The binder covers one face of a helix near the C-terminus of a YpoC-like domain-containing protein from Mesobacillus. Lysines and an arginine flank a strip of isoleucine, leucine and methionine, and the surface turns to asparagines toward the end of the chain. The 67-residue minibinder meets it with two helices and the loop between them.

Target sequence: MGKYFEVPIELQNSFFFPECLIEWEDNLVTTFNPNHPFQYELGYYAGMEGLRPWETPEEGIPLLLKEWKKIKGQLEELFATRKTGAAIEPMKQSIALFVEILFWTNKGPVRFPLMHIEELKIKPVNVIERLEFIIAKPQLYHSYIQLSELLIEQEKHFIKERLLKMNSKNVQE

Starting design: SREERERLEREFREFIDLAFAFLRLPNNTPEEVEELRQIFEAFIDLNPVNRELGEKIRPELEEAMAQ

Co-folded model of the target and the binder:
């Protein structure tokens, strides 16, 4: 029997955590596992020691983008074969990746409700409204297209931040 | 110093990698592309150690910017 863990209030969200309890594994906060959305935030808000990838986003975000590329291929196949019901779980995983990338770009852990996105400086235009639509209808191909656009936009923001930091150092010489 | 020169070369190579990563993404605007060009030129103009690599890579970078 695994140890059960109550979802911290900062992560309570009926879409991602429809049940209040999650089965905990000892290595959850130390080993990247794409099947466990918000794994590092869960440990952080529970007061556990573990990795804090939002403190070094240049290391963590590429791993999330790599996982998205893999799931993107799976989603393309599912929608092409009209298996839209089967797309819901990979869409949920992909939405979680986007939310992680969004917050980690801003050097903070994910927190809900989604209105906290208003406080972020580096984000896509109208991201809350777009994200709420995607979450409300994850089985729609249109939601997948919108999510793909959000991921592209946020990756561009992340790269721009790194480029601006490099340019600032270069000019100051 | 040799350490400063090596740091500047390393940063320029990182810029090159990031610039191509950005240019491979869709829907780049002319403003975004021009900003990348300005940063590229600054790396070459401000640090002569980067000139040889910069001129070597310039044709490929300009081709990517035109896409």
């Amino acid at each position: 029997m695994g140890k059960y863990f109550e979802v911290p209030i900062e992560l309570q969200n009926s879409f991602f955590f429809p049940e209040c309890l999650i089965e905990w594994e000892d290595n959850l906060v130390t080993t990247f596992n794409p099947n466990h959305p918000f794994q590092y935030e869960l440990g952080y808000y529970a007061g556990m020691e573990g990795l804090r990838p939002w403190e070094t986003p240049e290391e963590g975000i590429p791993l999330l983008l790599k996982e998205w590329k893999k799931i993107k291929g799976q989603l393309e196949e599912l929608f092409a074969t009209r298996k839209t019901g089967a797309a819901i779980e990979p869409m949920k995983q992909s939405i979680a990746l986007f939310v992680e990338i969004l917050f980690w770009t801003n050097k903070g852990p994910v927190r809900f409700p989604l209105m906290h996105i208003e406080e972020l400086k580096i984000k896509p235009v109208n991201v809350i409204e777009r994200l709420e639509f995607i979450i409300a209808k994850p089985q729609l191909y249109h939601s997948y297209i919108q999510l793909s656009e959000l991921l592209i936009e946020q990756e561009k923001h992340f790269i721009k931040e790194r480029l601006l930091k490099m340019n600032s150092k270069n000019v100051q010489e | 110093s040799r350490e400063e020169r090596e740091r500047l070369e390393r940063e320029f190579r990182e810029f090159i990698d990031l610039a191509f990563a950005f240019l491979r993404l869709p829907n780049n605007t002319p403003e975004e592309v021009e900003e990348l060009r300005q940063i590229f030129e600054a790396f070459i103009d401000l640090n002569p150690v980067n000139r040889e690599l910069g001129e070597k890579i310039r044709p490929e970078l300009e081709e990517a910017m035109a896409q």

All structures and binding outcomes described here are computational estimates, and none has been measured. Residues numbered above 150 belong to the target, and all mutations are in the binder.

The first design carries F15I in helix 1, where Phe15 rests against the target's Leu163. It is predicted to improve binding and becomes the running best. Ile15 touches both Leu163 and Met166, and the binder's Glu35 gains a salt bridge to Lys160, although Arg7 loses its own to Glu173. The benefit may come from a small resettling of the whole interface.

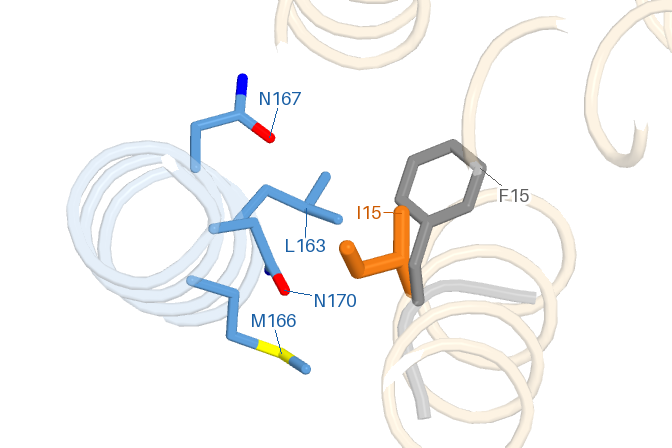
F15I near the target's Leu163 and Met166, with the old side chain gray, the new one orange and target residues blue. Throughout, dashed lines are the polar contacts of just the one model drawn; only those that persist from model to model count as bonds in the text.

F22Q replaces a helix 1 ring that lies against the target's Lys156 and Ile159. The predicted effect is negative. The binder adopts another pose, with Gln22 touching Met166 and hydrogen-bonding to the Asn167 backbone. A polar amide probably cannot hold the nonpolar patch that the ring covers.

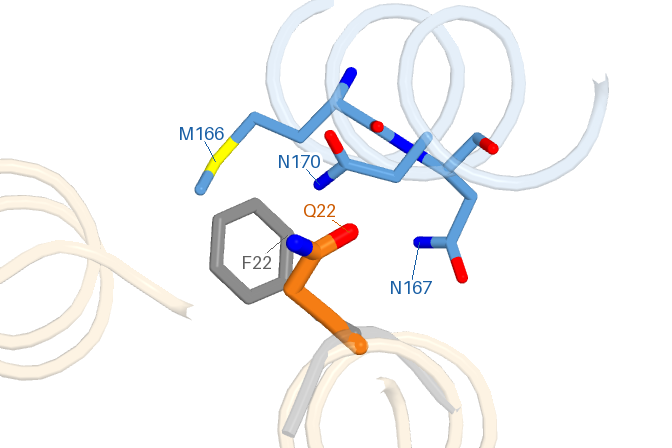
F22Q near the target's Met166, Asn167 and Asn170, with the old binder laid onto the new pose.

In helix 2, E35L removes a glutamate that leans on the target's Lys160 and forms a salt bridge with it. This is predicted to be neutral, and Glu35 stays. Leucine still contacts the lysine, so nonpolar contact may compensate for the lost charge pair.

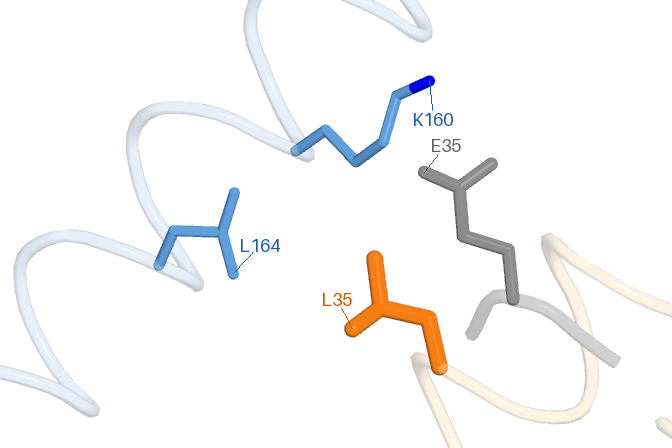
E35L beside the target's Lys160 and Leu164.

The next design combines A19M and A42Q. Ala19 in helix 1 has no steady target contact, and Ala42 in helix 2 only grazes Asn167. The pair is predicted to strengthen binding, and both mutations join the running best. Met19 reaches Leu163, while Gln42 hydrogen-bonds to Asn167. Longer side chains plausibly span gaps that alanine leaves open, but the credit cannot be divided between them.

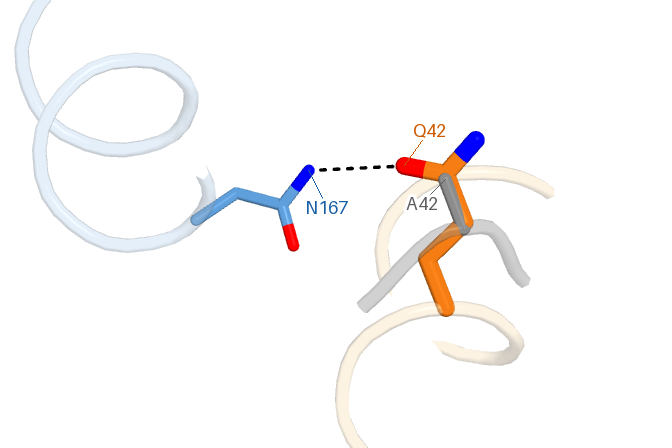
A42Q beside the target's Asn167.

L25F enlarges a loop leucine that sits against the target's Glu155 and Lys156. It is expected to hurt, so Leu25 remains. The ring adds contact with Ile152, but the binder's Pro26 loses its hold there, and the backbone hydrogen bonds from Pro26 and Asn27 to Lys156 disappear. The extra bulk seems to displace the loop.

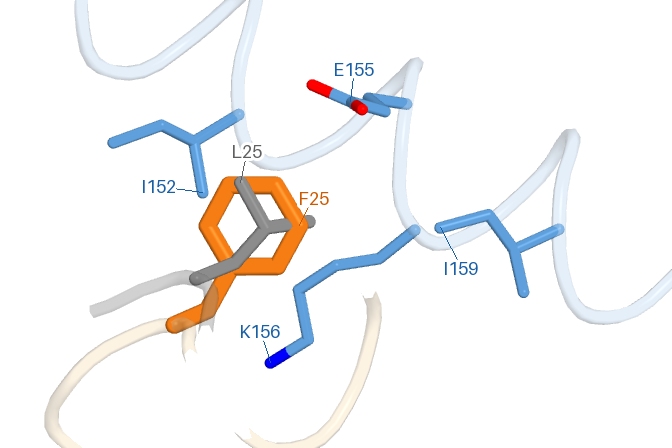
L25F among the target's Ile152, Glu155, Lys156 and Ile159.

F22W and E32K together alter the ring on the target's Lys156 and Ile159 and the helix 2 glutamate paired with Lys156. This design is predicted to impair binding severely and is dropped. The binder relocates, bringing Trp22 to Met166 and Asn167, and Lys32 to Asn170 and Glu173. An oversized ring, a positive charge facing the target's lysines, or both could make the original site unfavorable.

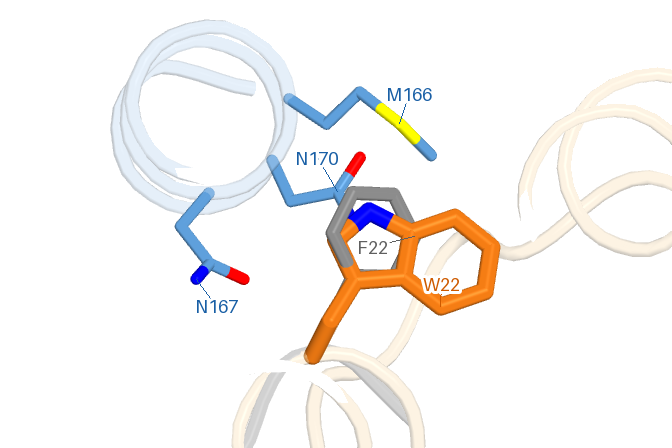
F22W near the target's Met166, Asn167 and Asn170, with the old binder laid onto the new pose.

L46N changes a helix 2 leucine that touches the target's Asn170. No appreciable change in binding is predicted, and the leucine is kept. Asn46 makes the same contact, suggesting that this polar edge does not require a hydrophobic partner.

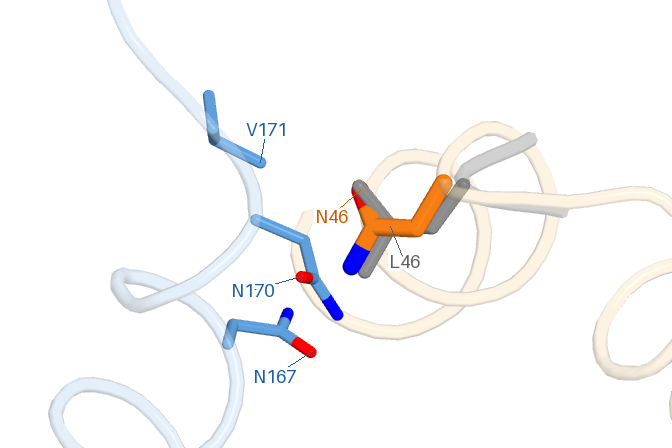
L46N near the target's Asn167, Asn170 and Val171.

I15F restores the starting residue where Ile15 contacts the target's Leu163 and Met166. The reversal is predicted to be beneficial and becomes the running best. Phe15 keeps both contacts, while in helix 2 Ile39 gains contact with Lys160 and a backbone hydrogen bond to Asn167, and Leu46 reaches Asn167. Met19 and Gln42 are now present, so the preferred shape at position 15 may depend on its neighbors.

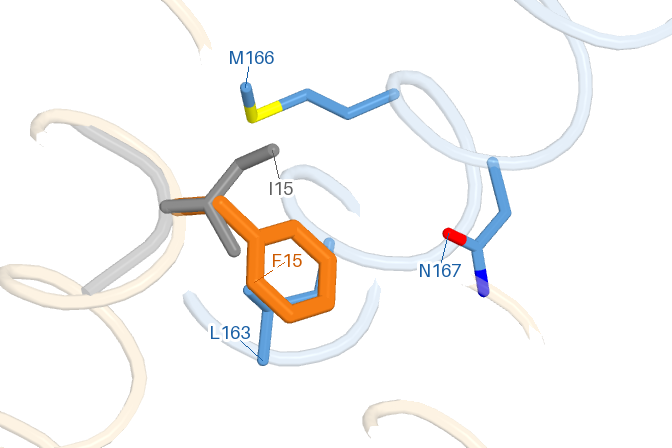
I15F against the target's Leu163, Met166 and Asn167.

Another design pairs F22E with L25Y, changing the ring over the target's Lys156 and Ile159 and the leucine beside Glu155 and Lys156. The predicted effect is strongly negative, and neither is kept. Glu22 retains the ring's partners, and Tyr25 adds contacts with Ile152 and Ile159 and a hydrogen bond to Glu155. However, Pro26 again loses Ile152 and its backbone bond to Lys156. Loop crowding and a charge placed against Ile159 may both contribute.

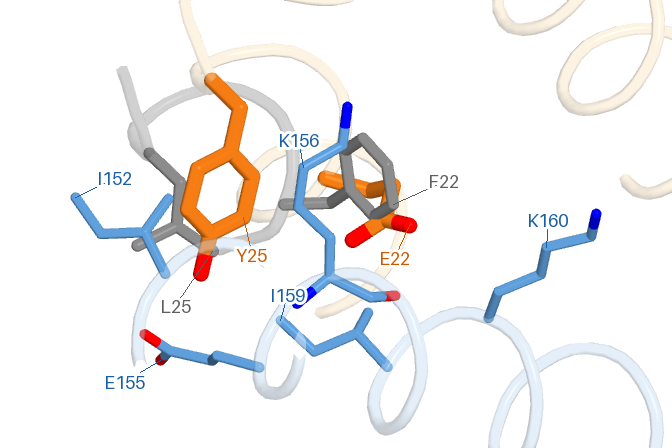
L25Y and F22E among the target's Ile152, Glu155, Lys156, Ile159 and Lys160.

M19A with F22V shrinks the methionine on the target's Leu163 and the phenylalanine on Lys156 and Ile159. The combination is predicted to weaken binding and is discarded. Ala19 scarcely reaches Leu163, and Val22 keeps only Ile159. Reduced cover of the hydrophobic strip is the likely cost, though neither mutation is isolated.

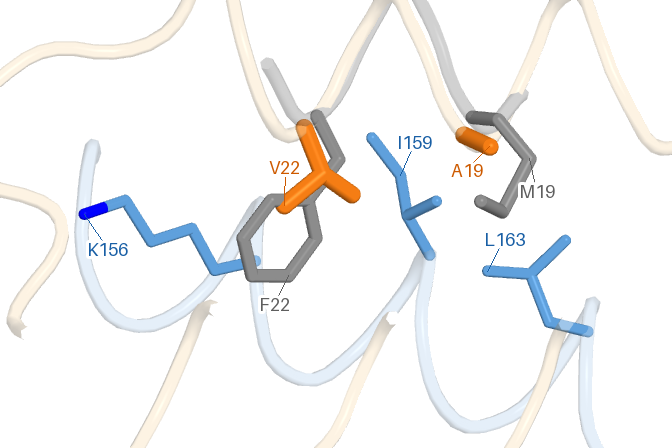
F22V and M19A facing the target's Lys156, Ile159 and Leu163.

L18Q puts an amide in place of a helix 1 leucine that touches the target's Ile159, Arg162 and Leu163. Predicted binding is about the same, and the running best stands. Gln18 loses Ile159 but keeps the others, perhaps because its carbon stem does much of the leucine's job.

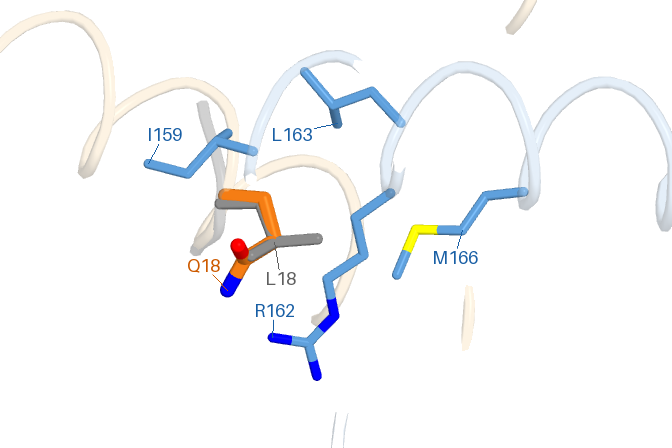
L18Q near the target's Ile159, Arg162, Leu163 and Met166.

Q42M replaces a glutamine that, in the running best, now only brushes the target's Asn167. The mutation is predicted to be neutral and is not adopted. Methionine makes equally faint contact, so the Gln42 hydrogen bond modelled earlier appears dispensable.

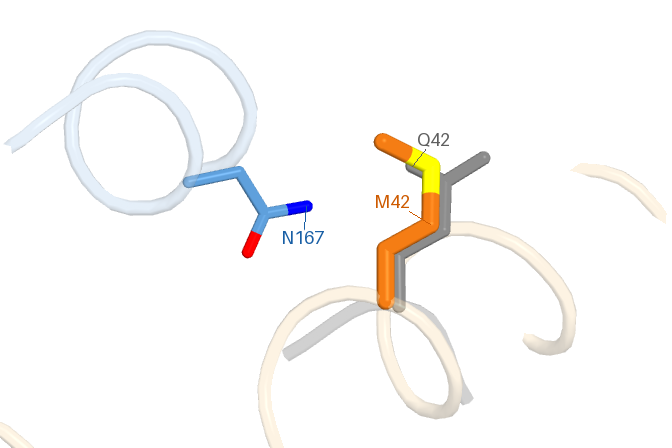
Q42M beside the target's Asn167.

E14R reverses the charge of a helix 1 glutamate that bridges to the target's Arg162 and touches Met166. It is expected neither to help nor to hurt, and Glu14 stays. Arg14 loses the bridge and has only slight contact with Met166. That ion pair may be worth little because it is exposed to water.

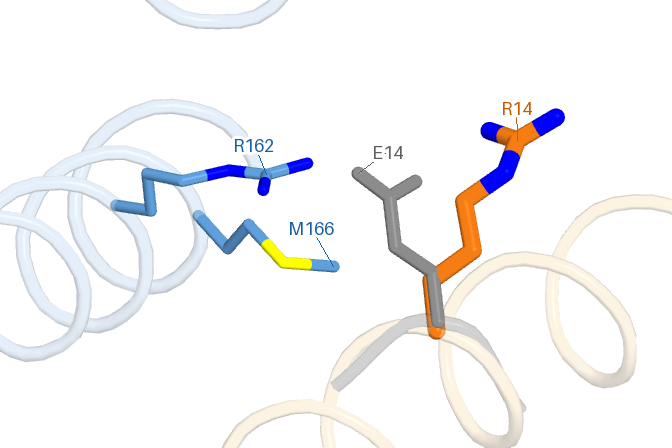
E14R near the target's Arg162 and Met166.

N28D and F43L change a loop asparagine hydrogen-bonded to the target's Lys156 and a helix 2 ring resting on Asn167. Together they are predicted to be deleterious and are set aside. Asp28 forms a salt bridge with Lys156, while Leu43 largely withdraws from Asn167. Losing the ring may outweigh the new charge pair, but aspartate could also suit the loop less well.

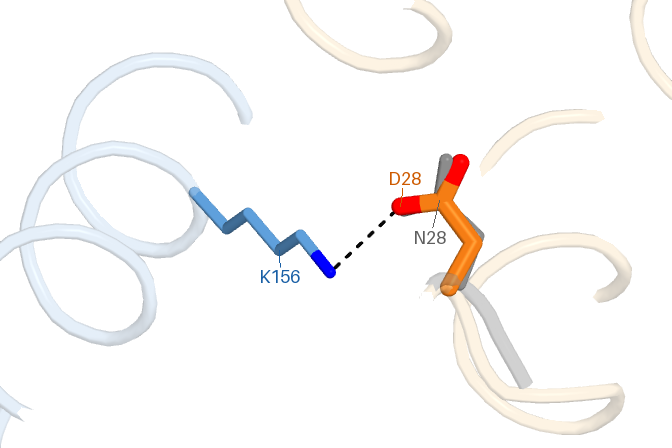
N28D beside the target's Lys156.

E32D and I39A shorten two helix 2 residues. Glu32 pairs with the target's Lys156, and Ile39 touches Lys160 and Leu164 while its backbone bonds to Asn167. The predicted effect is negligible, so the running best is unchanged. Asp32 switches to Lys160, Ala39 keeps the backbone bond, and the binder's Phe22, Phe43 and Leu46 pick up contacts that may offset the loss.

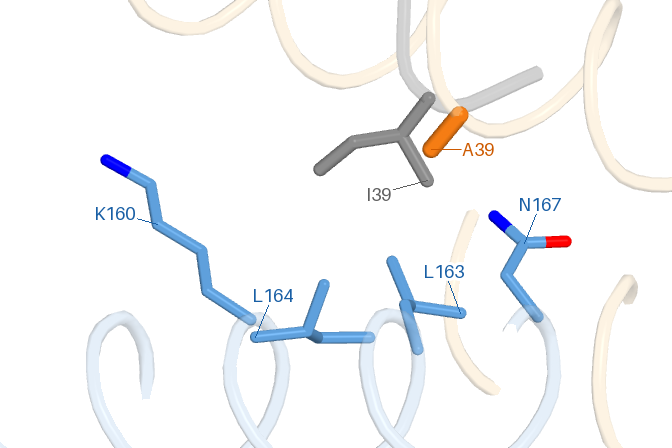
I39A near the target's Lys160, Leu163, Leu164 and Asn167.

E32L takes the charge off the glutamate paired with the target's Lys156. Binding is predicted to hold level, and the mutation is not retained. Leu32 hardly meets the lysine, whose hydrogen bonds with the binder's loop probably matter more than this salt bridge.

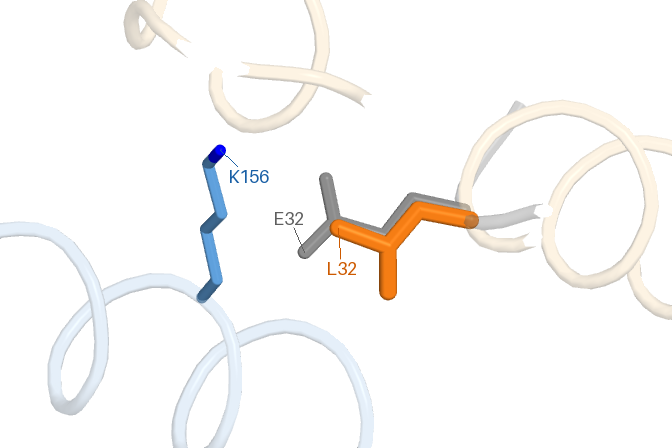
E32L beside the target's Lys156.

L25Q makes the loop residue against the target's Glu155 and Lys156 polar. It is predicted to impair binding, and leucine stays. The binder docks differently, with Gln25 hydrogen-bonding to Asn170 and the Asn167 backbone. Taken with the aromatic variants, this suggests that the loop needs a nonpolar side chain of moderate size here.

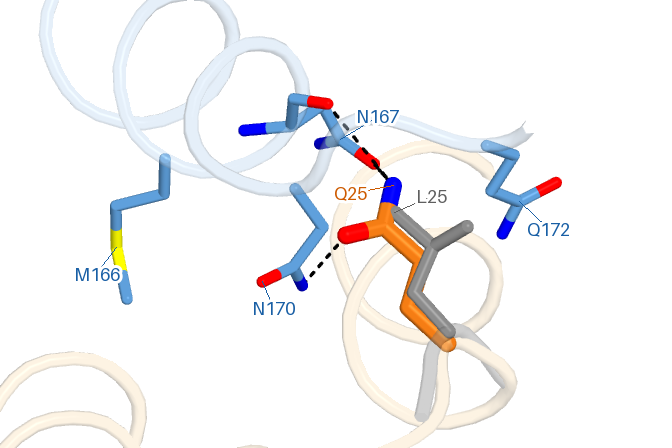
L25Q near the target's Met166, Asn167, Asn170 and Gln172, with the old binder laid onto the new pose.

E14L and N27S replace the glutamate at the target's Arg162 and Met166 and a loop asparagine whose backbone bonds to Lys156. The design is predicted to be neutral and is not carried forward. Leu14 keeps the Met166 contact, and Ser27 preserves the hydrogen bond, as might be expected of one made by the main chain.

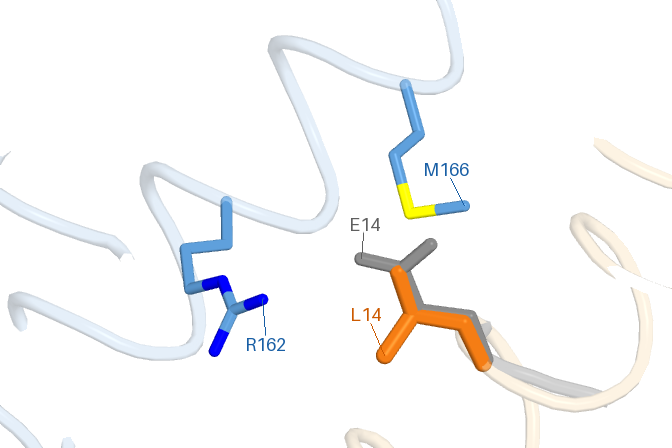
E14L near the target's Arg162 and Met166.

L46Y places a ring where leucine touches the target's Asn167 and Asn170. The predicted effect is again minimal, leaving Leu46 in place. Tyr46 contacts Asn170 and Val171 and hydrogen-bonds to the Asn170 backbone. As with asparagine, the result suggests a permissive rim position.

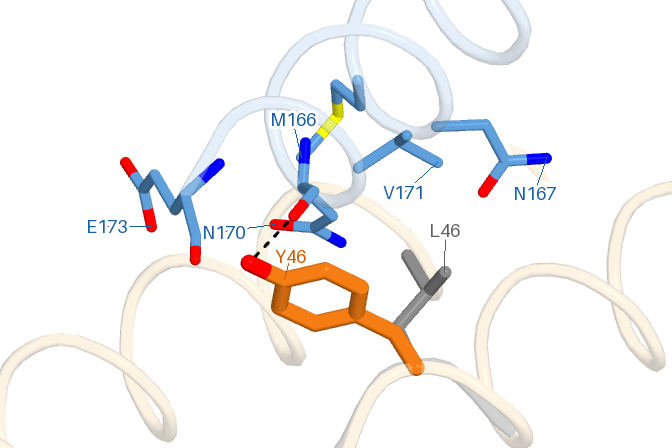
L46Y near the target's Asn167, Asn170 and Val171.

The best design overall is the one produced by I15F. It differs from the start only by A19M and A42Q, has a confidently modelled interface, and is predicted to bind far better than the starting design.

Final design: SREERERLEREFREFIDLMFAFLRLPNNTPEEVEELRQIFEQFIDLNPVNRELGEKIRPELEEAMAQ

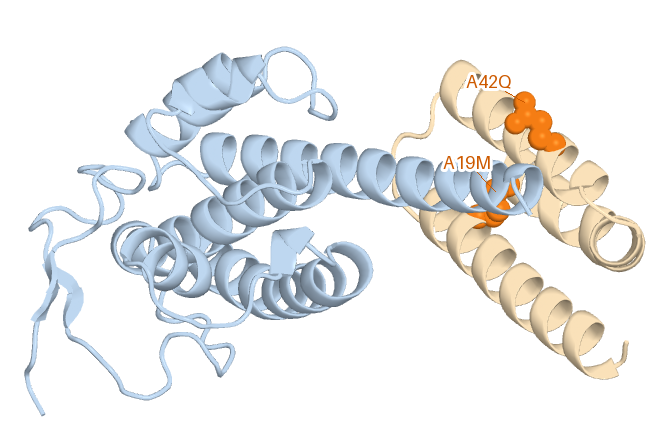
The final complex, with the target pale blue, the binder pale orange and the side chains that differ from the start as orange spheres.

The predictions favor a binder that covers the target's Ile159, Leu163 and Met166 with nonpolar side chains and holds Lys156 with its loop. Phenylalanine is preferred at binder position 22, where every replacement, alone or paired, is predicted to weaken binding. Position 25 favors leucine, which leaves Pro26 against Ile152 and the loop's backbone bonded to Lys156. Around Leu163, the favored combination is Phe15 with Met19, although Met19 is never changed alone. Asn28 and Phe43 are worth keeping, since their joint replacement is expected to hurt.

Binder positions 14, 18, 27, 35, 39, 42 and 46 tolerate the substitutions tried, as does 32 with aspartate or leucine, and the salt bridges from 14, 32 and 35 each appear dispensable. The predictions argue against aromatic or polar residues at 25, against making 22 smaller or polar, and against combining tryptophan at 22 with lysine at 32. They do not reward new side-chain contacts made at the cost of the loop's grip on the target.